# Minibinder mutants against a Staphylothermus marinus DUF3368 protein

The target is a DUF3368 domain-containing protein from Staphylothermus marinus.

Target sequence: MCSGNITILVYGDMLLFETINDLLSKLGFKTQYVISSKEYLVKIIKEDYSEKNTIDYAIILNSESIEEIYSYMEKAGLVITNNCIEDNNIVCIKDNDKTYVASILFSLLGIPIDELMKIVDREHRRIVLKAYTYLMYRVINNEVKRLV

Starting binder sequence: QKRKDWKDLVFDFNARFRHMDRKKFYDFLKESLAGLFKNIIINGADEEDLKDLKEFVGKNPDLMKKFEKVIDEVAADGKISSEEARRLKRYLRQ

All structures and effects on binding are computed, not measured, and may be mistaken.

## Contacts around target Leu109 and Met136

The first binder mutant is Phe13Trp + Tyr26Met + Leu36Lys + Val70Pro. Originally, Phe13 rests on target Leu109 and Gly110, Leu36 on target Met136 and Val70 on target Ile140, while Tyr26 has no lasting contact. The mutant ranks lower than the starting design. The binder shifts, Trp13 hydrogen-bonds to the target's Leu108 backbone, Met26 reaches target Val139 and Glu143, and Pro70 loses contact. Placing lysine against the nonpolar Met136, or proline in helix 4, may outweigh the gains.

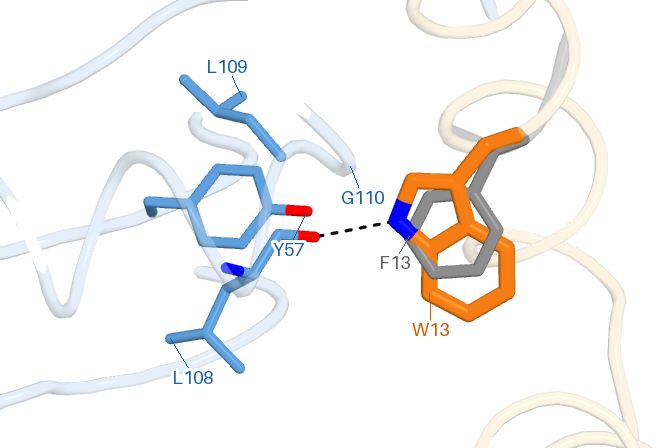
Phe13Trp, with the old side chain gray, the new one orange, and target Tyr57, Leu108, Leu109 and Gly110 blue. Only one of the repeated predictions is pictured each time, with dashes for its possible hydrogen bonds; some don't hold up in repeat predictions, and the text doesn't count them.

Phe11Tyr + Leu36Thr + Phe67Pro alters a ring lying among target Ile6, Phe29, Ile44, Ile45 and Lys46, and two residues touching target Met136, with Phe67 also on Ile140. The ranking is essentially unchanged. In a shifted pose, Tyr11 keeps its neighbours and hydrogen-bonds to the target's Ile45 backbone, Thr36 adds target Tyr132, and Pro67 detaches. Gains and losses may cancel.

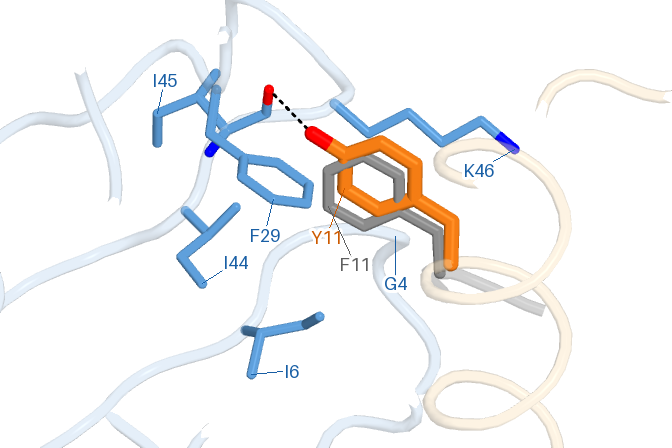
Phe11Tyr with target Ile6, Phe29, Ile44, Ile45 and Lys46.

Lys23Pro replaces a helix 2 residue with no persistent target contact. No real change in affinity is expected. Pro23 only grazes target Arg146, and probably sits near enough to the start of the helix to be tolerated.

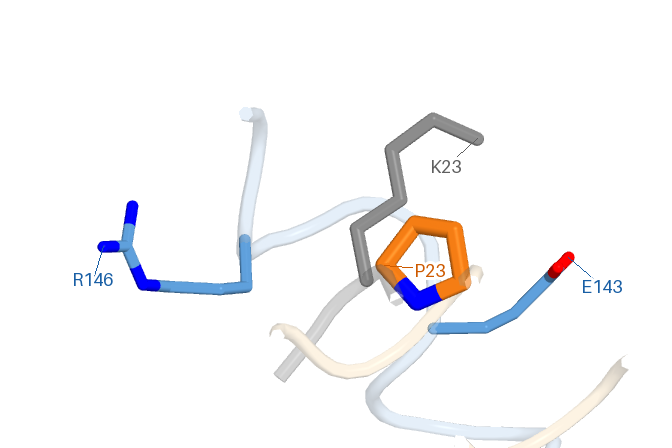
Lys23Pro beside target Glu143 and Arg146.

In Phe37Lys + Asp52Glu + Lys66Tyr, the original Phe37 lies against target Met136, Asp52 has no stable partner, and Lys66 brushes target Ile140 and Asn141. This mutant ranks far lower, and no reliable complex is predicted. Exchanging a hydrophobic ring for a charge beside Met136 is a plausible cause, though the other mutations may contribute.

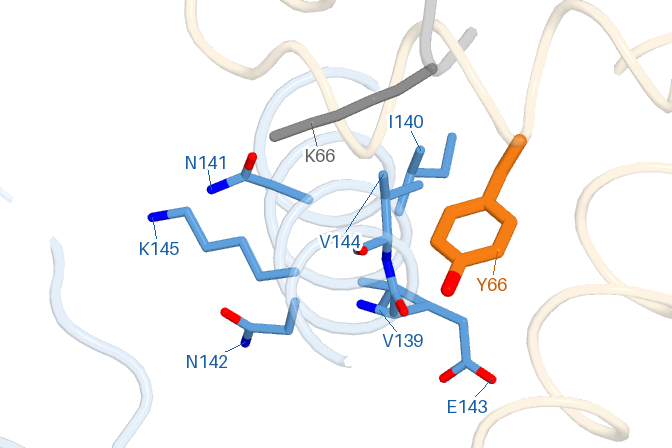
Lys66Tyr laid onto the earlier pose, near target Ile140, Asn141 and Asn142.

Arg22Glu + Leu33Met + Leu53Ala changes residues that respectively skim target Asn142, contact Met136 and contact Thr133. It ranks level with the starting design. As the pose shifts, Glu22 forms a salt bridge with target Arg146 but approaches the like-charged Glu143. Met33 extends to target Ile140 while Ala53 loses contact, so both trades may be roughly even.

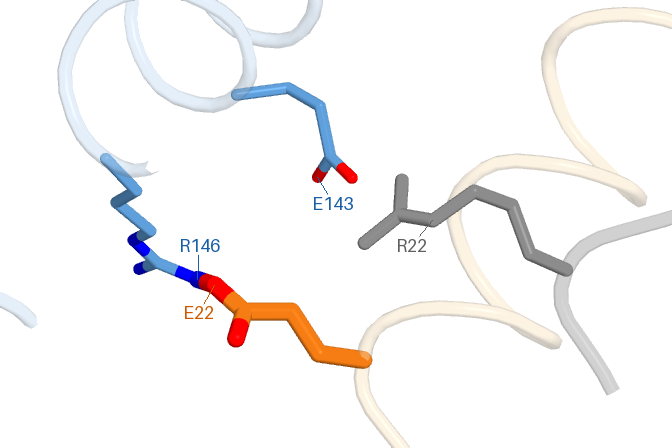
Arg22Glu with target Glu143 and Arg146, the old binder laid onto the new pose.

## Binder helices 1 and 3

Lys7Met changes a helix 1 residue resting on target Gly28 and Phe29. Predicted affinity stays about the same. Met7 keeps both contacts, suggesting that lysine's aliphatic stem matters more here than its charge.

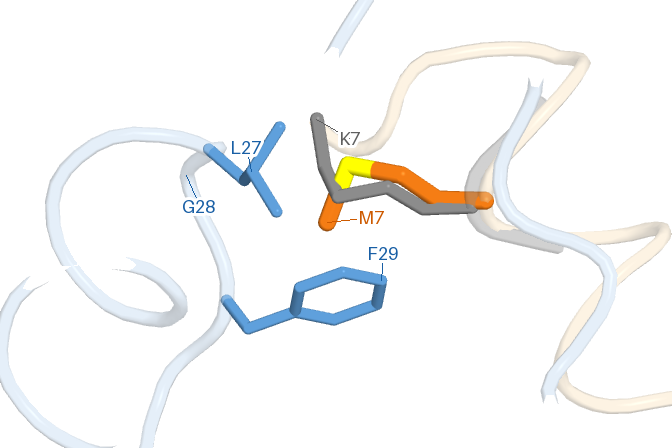
Lys7Met beside target Leu27, Gly28 and Phe29.

Lys7Pro + Phe11Arg + Lys66Arg revisits that lysine, the ring between target Ile6, Phe29 and Ile44, and the light contact with target Ile140 and Asn141. The combination is expected to reduce affinity greatly, and its docking is uncertain. Proline may disrupt helix 1, and arginine brings charge to a largely nonpolar site that accepted tyrosine.

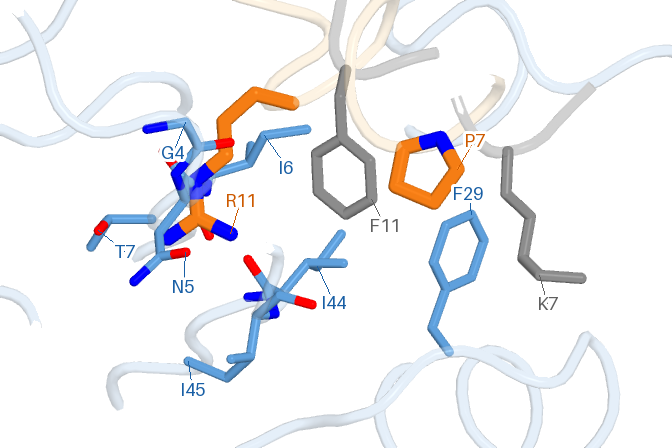
Phe11Arg and Lys7Pro laid onto the earlier pose, with target Ile6, Phe29, Ile44 and Ile45.

Glu48Trp replaces a helix 3 residue in marginal contact with target Arg126. The ranking hardly moves, leaving the starting sequence as the best design so far. Trp48 finds no lasting partner. The binder shifts, gaining contacts at target Leu129 and Met136 and losing others at Thr133, Tyr137 and Ile140, apparently an even exchange.

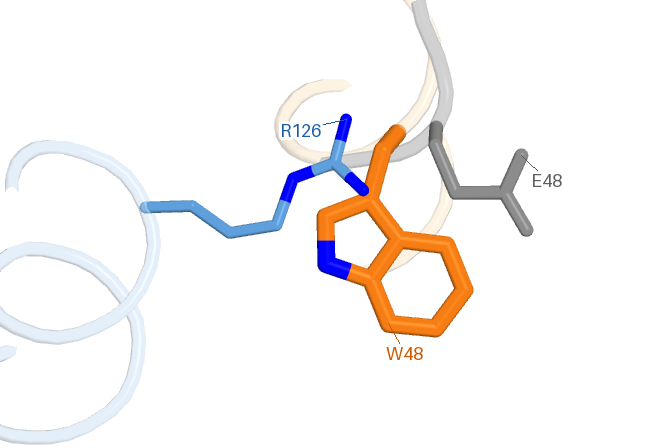
Glu48Trp near target Arg126, the old binder laid onto the new pose.

## The target surface from Leu108 to Arg126

Asp5Phe + Phe13His + Leu33Ile + Asp46Glu combines two positions without steady contacts, 5 and 46, with Phe13 on target Leu109 and Gly110 and Leu33 on target Met136. It is expected to enhance affinity greatly and becomes the best design so far. His13 hydrogen-bonds to the target's Leu108 backbone, Glu46 pairs with target Arg126, Ile33 stays on Met136, and Phe5 remains unengaged. A pose shift brings binder Phe25 onto target Leu78 and binder Leu29 onto target Leu108. No single mutation can be credited, and Trp13 made the same hydrogen bond in a lower-ranking mutant.

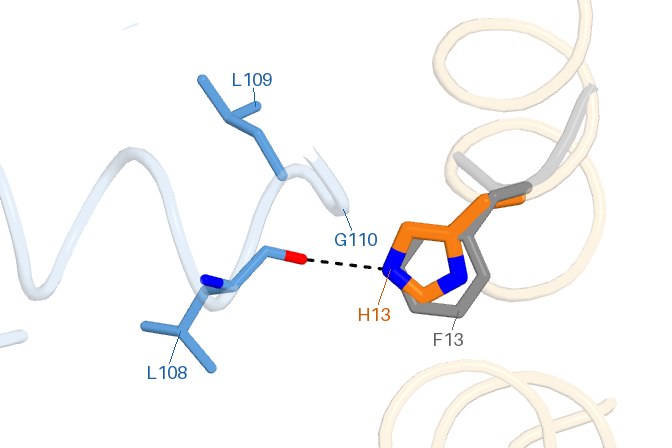
Phe13His with target Leu108, Leu109 and Gly110.

On this new background, Leu36Phe enlarges a residue now touching target Tyr132, Thr133 and Met136. The mutant ranks higher and is carried forward. The pose moves again, placing Phe36 against target Ile113, Asp114 and Met117. A broad ring probably covers this partly hydrophobic patch well, whereas lysine and threonine, on the starting background, stayed by Met136.

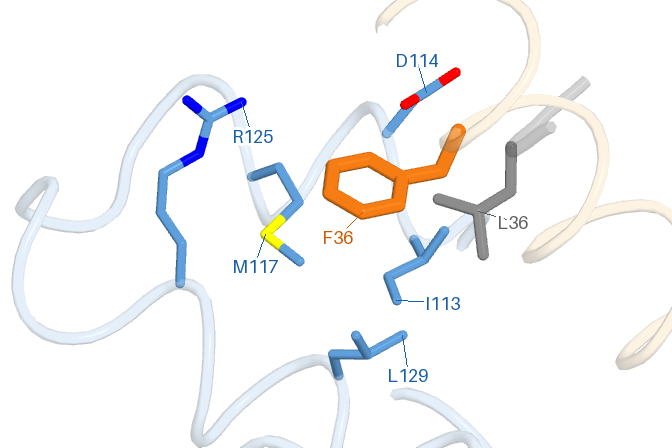
Leu36Phe with target Ile113, Asp114 and Met117, the old binder laid onto the new pose.

Arg18Lys alters a positive residue close to the similarly charged target Arg146. It ranks alongside the best design so far and is not kept. Lys18 just reaches target Val148, and binder Asn60 gains a hydrogen bond to target Tyr137. The contacts do not explain why leaving Arg146 brings no benefit.

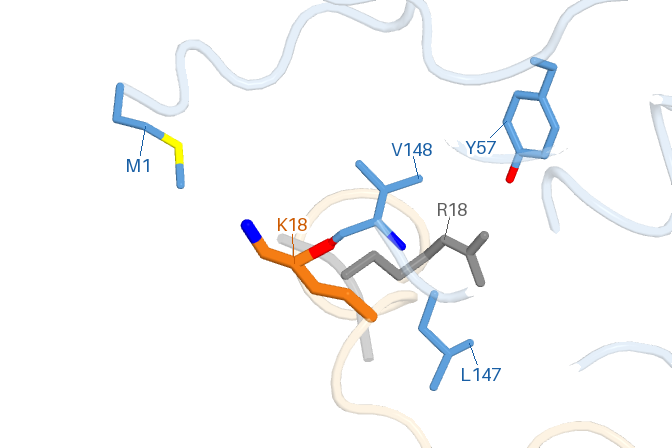
Arg18Lys near target Tyr57, Leu147 and Val148.

Next comes Asn14Val + Glu46Asp + Asp52Met. Asn14 touches target Ile6 and Leu109 and hydrogen-bonds to Tyr57 and the Leu109 backbone. Binder Glu46 has by now lost its partner, while Asp52 pairs with target Arg126 and touches Leu129. An enhancement in affinity is expected, and all three mutations are adopted. Val14 nestles among target Ile6, Asp56, Tyr57 and Leu109, the restored Asp46 forms a salt bridge with target Arg122, and Met52 lies along target Arg125 and Arg126. Nonpolar packing and the new ion pair may together outweigh the lost polar bonds.

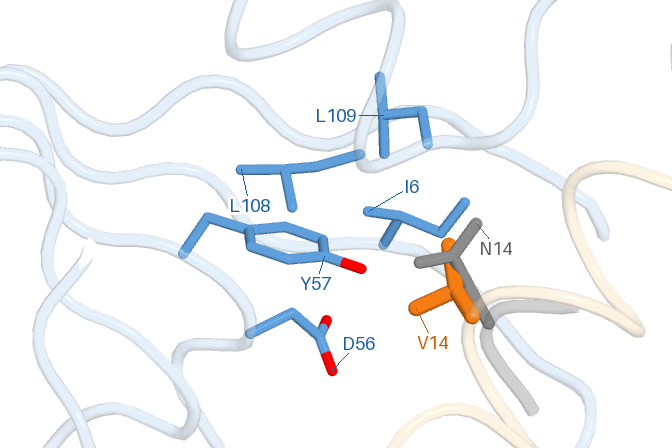
Asn14Val among target Ile6, Asp56, Tyr57, Leu108 and Leu109.

## Binder helix 2 and its neighbours

Leu29Ile + Ser32Ala + Ile33Lys changes the middle of helix 2. Leu29 contacts target Ser107, Tyr132, Leu135 and Met136, Ser32 hydrogen-bonds to the target's Ile113 backbone, and Ile33 touches target Leu129 and Tyr132. The mutant falls far below the best design so far in rank, with no dependable pose. Alanine cannot make the side-chain hydrogen bond, and altered branching or a buried charge may spoil a close hydrophobic fit.

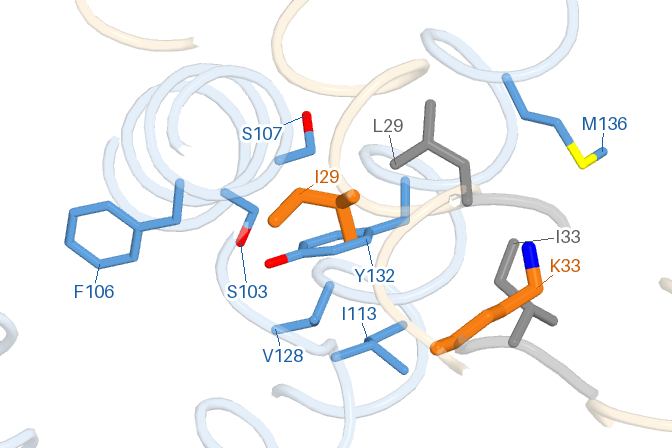
Leu29Ile and Ile33Lys laid onto the earlier pose, with target Ser107, Ile113, Tyr132 and Met136.

In Asp21Phe + Arg22His + Asp46Arg + Leu63Ile, the original Asp21 grazes target Val148, and Leu63 grazes target Met136 and Tyr137. Arg22 lies on target Val139 and Asn142 and hydrogen-bonds to the Ile140 and Val148 backbones, while Asp46 pairs with target Arg122. The set is expected to reduce affinity. Phe21 packs extensively around target Leu78, Leu108 and Leu135, but binder Phe17 loses its hold on target Leu108, Val144 and Leu147, and Ile63 remains peripheral. His22 lacks the hydrogen bonds, and Arg46 faces a like charge in Arg122, both likely costs.

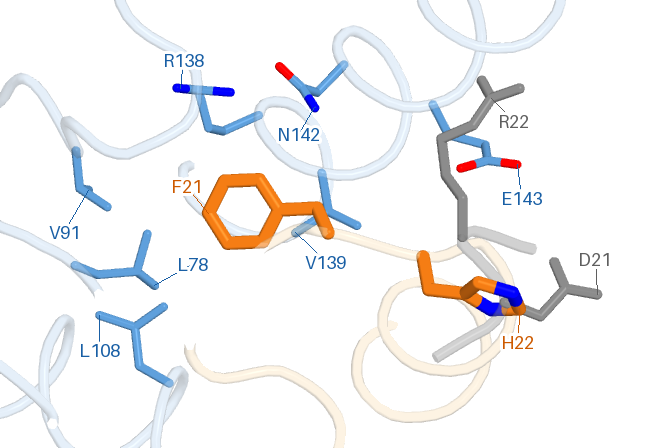
Asp21Phe and Arg22His with target Leu78, Leu108, Val139 and Asn142, the old binder laid onto the new pose.

Lys7Arg + Phe17Arg + Arg22Glu + Phe56His again replaces Arg22. Of the others, Lys7 contacts target Phe29 and the Gly28 backbone, Phe17 sits among target Leu78, Leu108, Val144 and Leu147, and Phe56 covers target Leu129 and Thr133. The mutant ranks much lower. Arg7 and His56 stay engaged, but Arg17 trades its hydrophobic neighbours for a salt bridge with target Asp56, and Glu22 retains only faint contact. Lost packing at both positions is the likely reason. Glu22 was tolerated earlier, perhaps because Arg22 then contributed little.

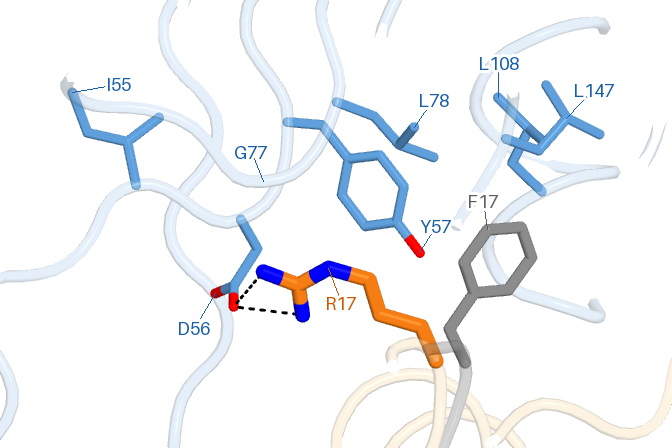
Phe17Arg with target Asp56, Leu78, Leu108 and Leu147.

Lys7Leu + Leu29Trp + Ile33Trp + Asn60Gln changes the lysine on target Gly28 and Phe29, both aliphatic residues on target Tyr132, and an asparagine hydrogen-bonded to target Tyr137. A large reduction in affinity is expected, and no credible pose emerges. The tryptophans may be too bulky for the space around Tyr132, although their effect is not isolated.

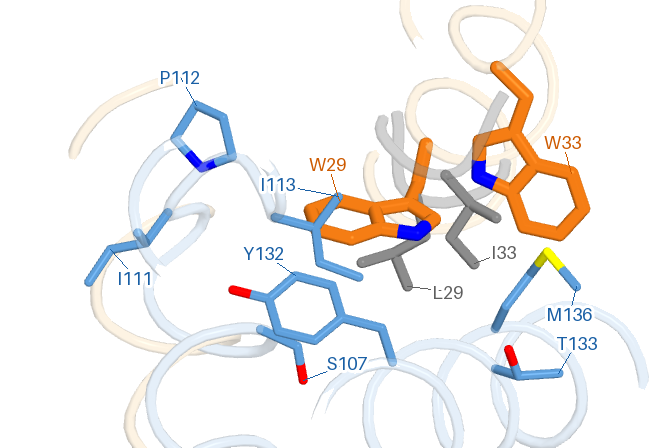
Leu29Trp and Ile33Trp laid onto the earlier pose, with target Ser107, Ile113, Tyr132 and Met136.

## What the target wants from a binder

The best design overall carries Asp5Phe + Phe13His + Asn14Val + Leu33Ile + Leu36Phe + Asp52Met. It ranks far higher than the starting design, and its interface is predicted with confidence.

Final binder sequence: QKRKFWKDLVFDHVARFRHMDRKKFYDFLKESIAGFFKNIIINGADEEDLKMLKEFVGKNPDLMKKFEKVIDEVAADGKISSEEARRLKRYLRQ

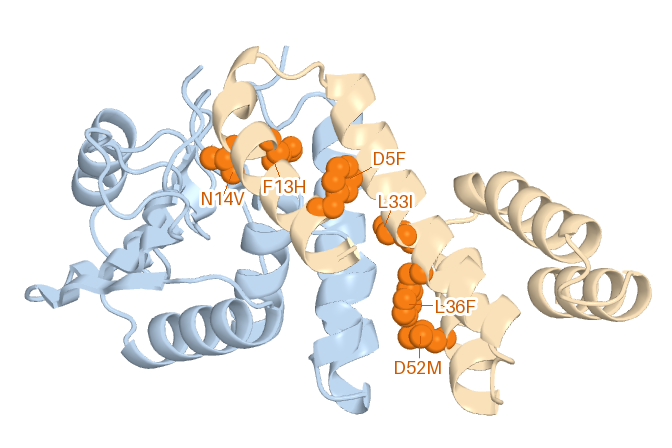
The final complex, with the target pale blue, the binder pale orange, and side chains that differ from the start as orange spheres.

The predictions favor a hydrophobic face on binder helix 1: Trp6 and Val10 against target Phe29 and Ile111, an aromatic residue at 11 near target Ile6 and Ile44, a small nonpolar residue at 14, and Phe17 against target Leu78 and Leu108. On helix 2, they favor Phe25 against target Leu135, medium aliphatic residues at 29 and 33 around target Tyr132, and phenylalanine at 36 by target Ile113 and Met117. Only Leu36Phe is shown to help on its own, so the other preferences are inferred.

Polar contacts complete the modelled interface. Binder His13, Arg22 and Ser32 hydrogen-bond to the target backbone, and acidic residues at 46, 48, 49 and 55 meet the target's Arg122, Arg125 and Arg126 cluster, with Met52 packed alongside. The predictions argue against positive charge at binder positions 11, 17, 33, 37 and 46, proline within helix 1, tryptophans at 29 and 33, and new contacts gained at the expense of Phe17 or Arg22.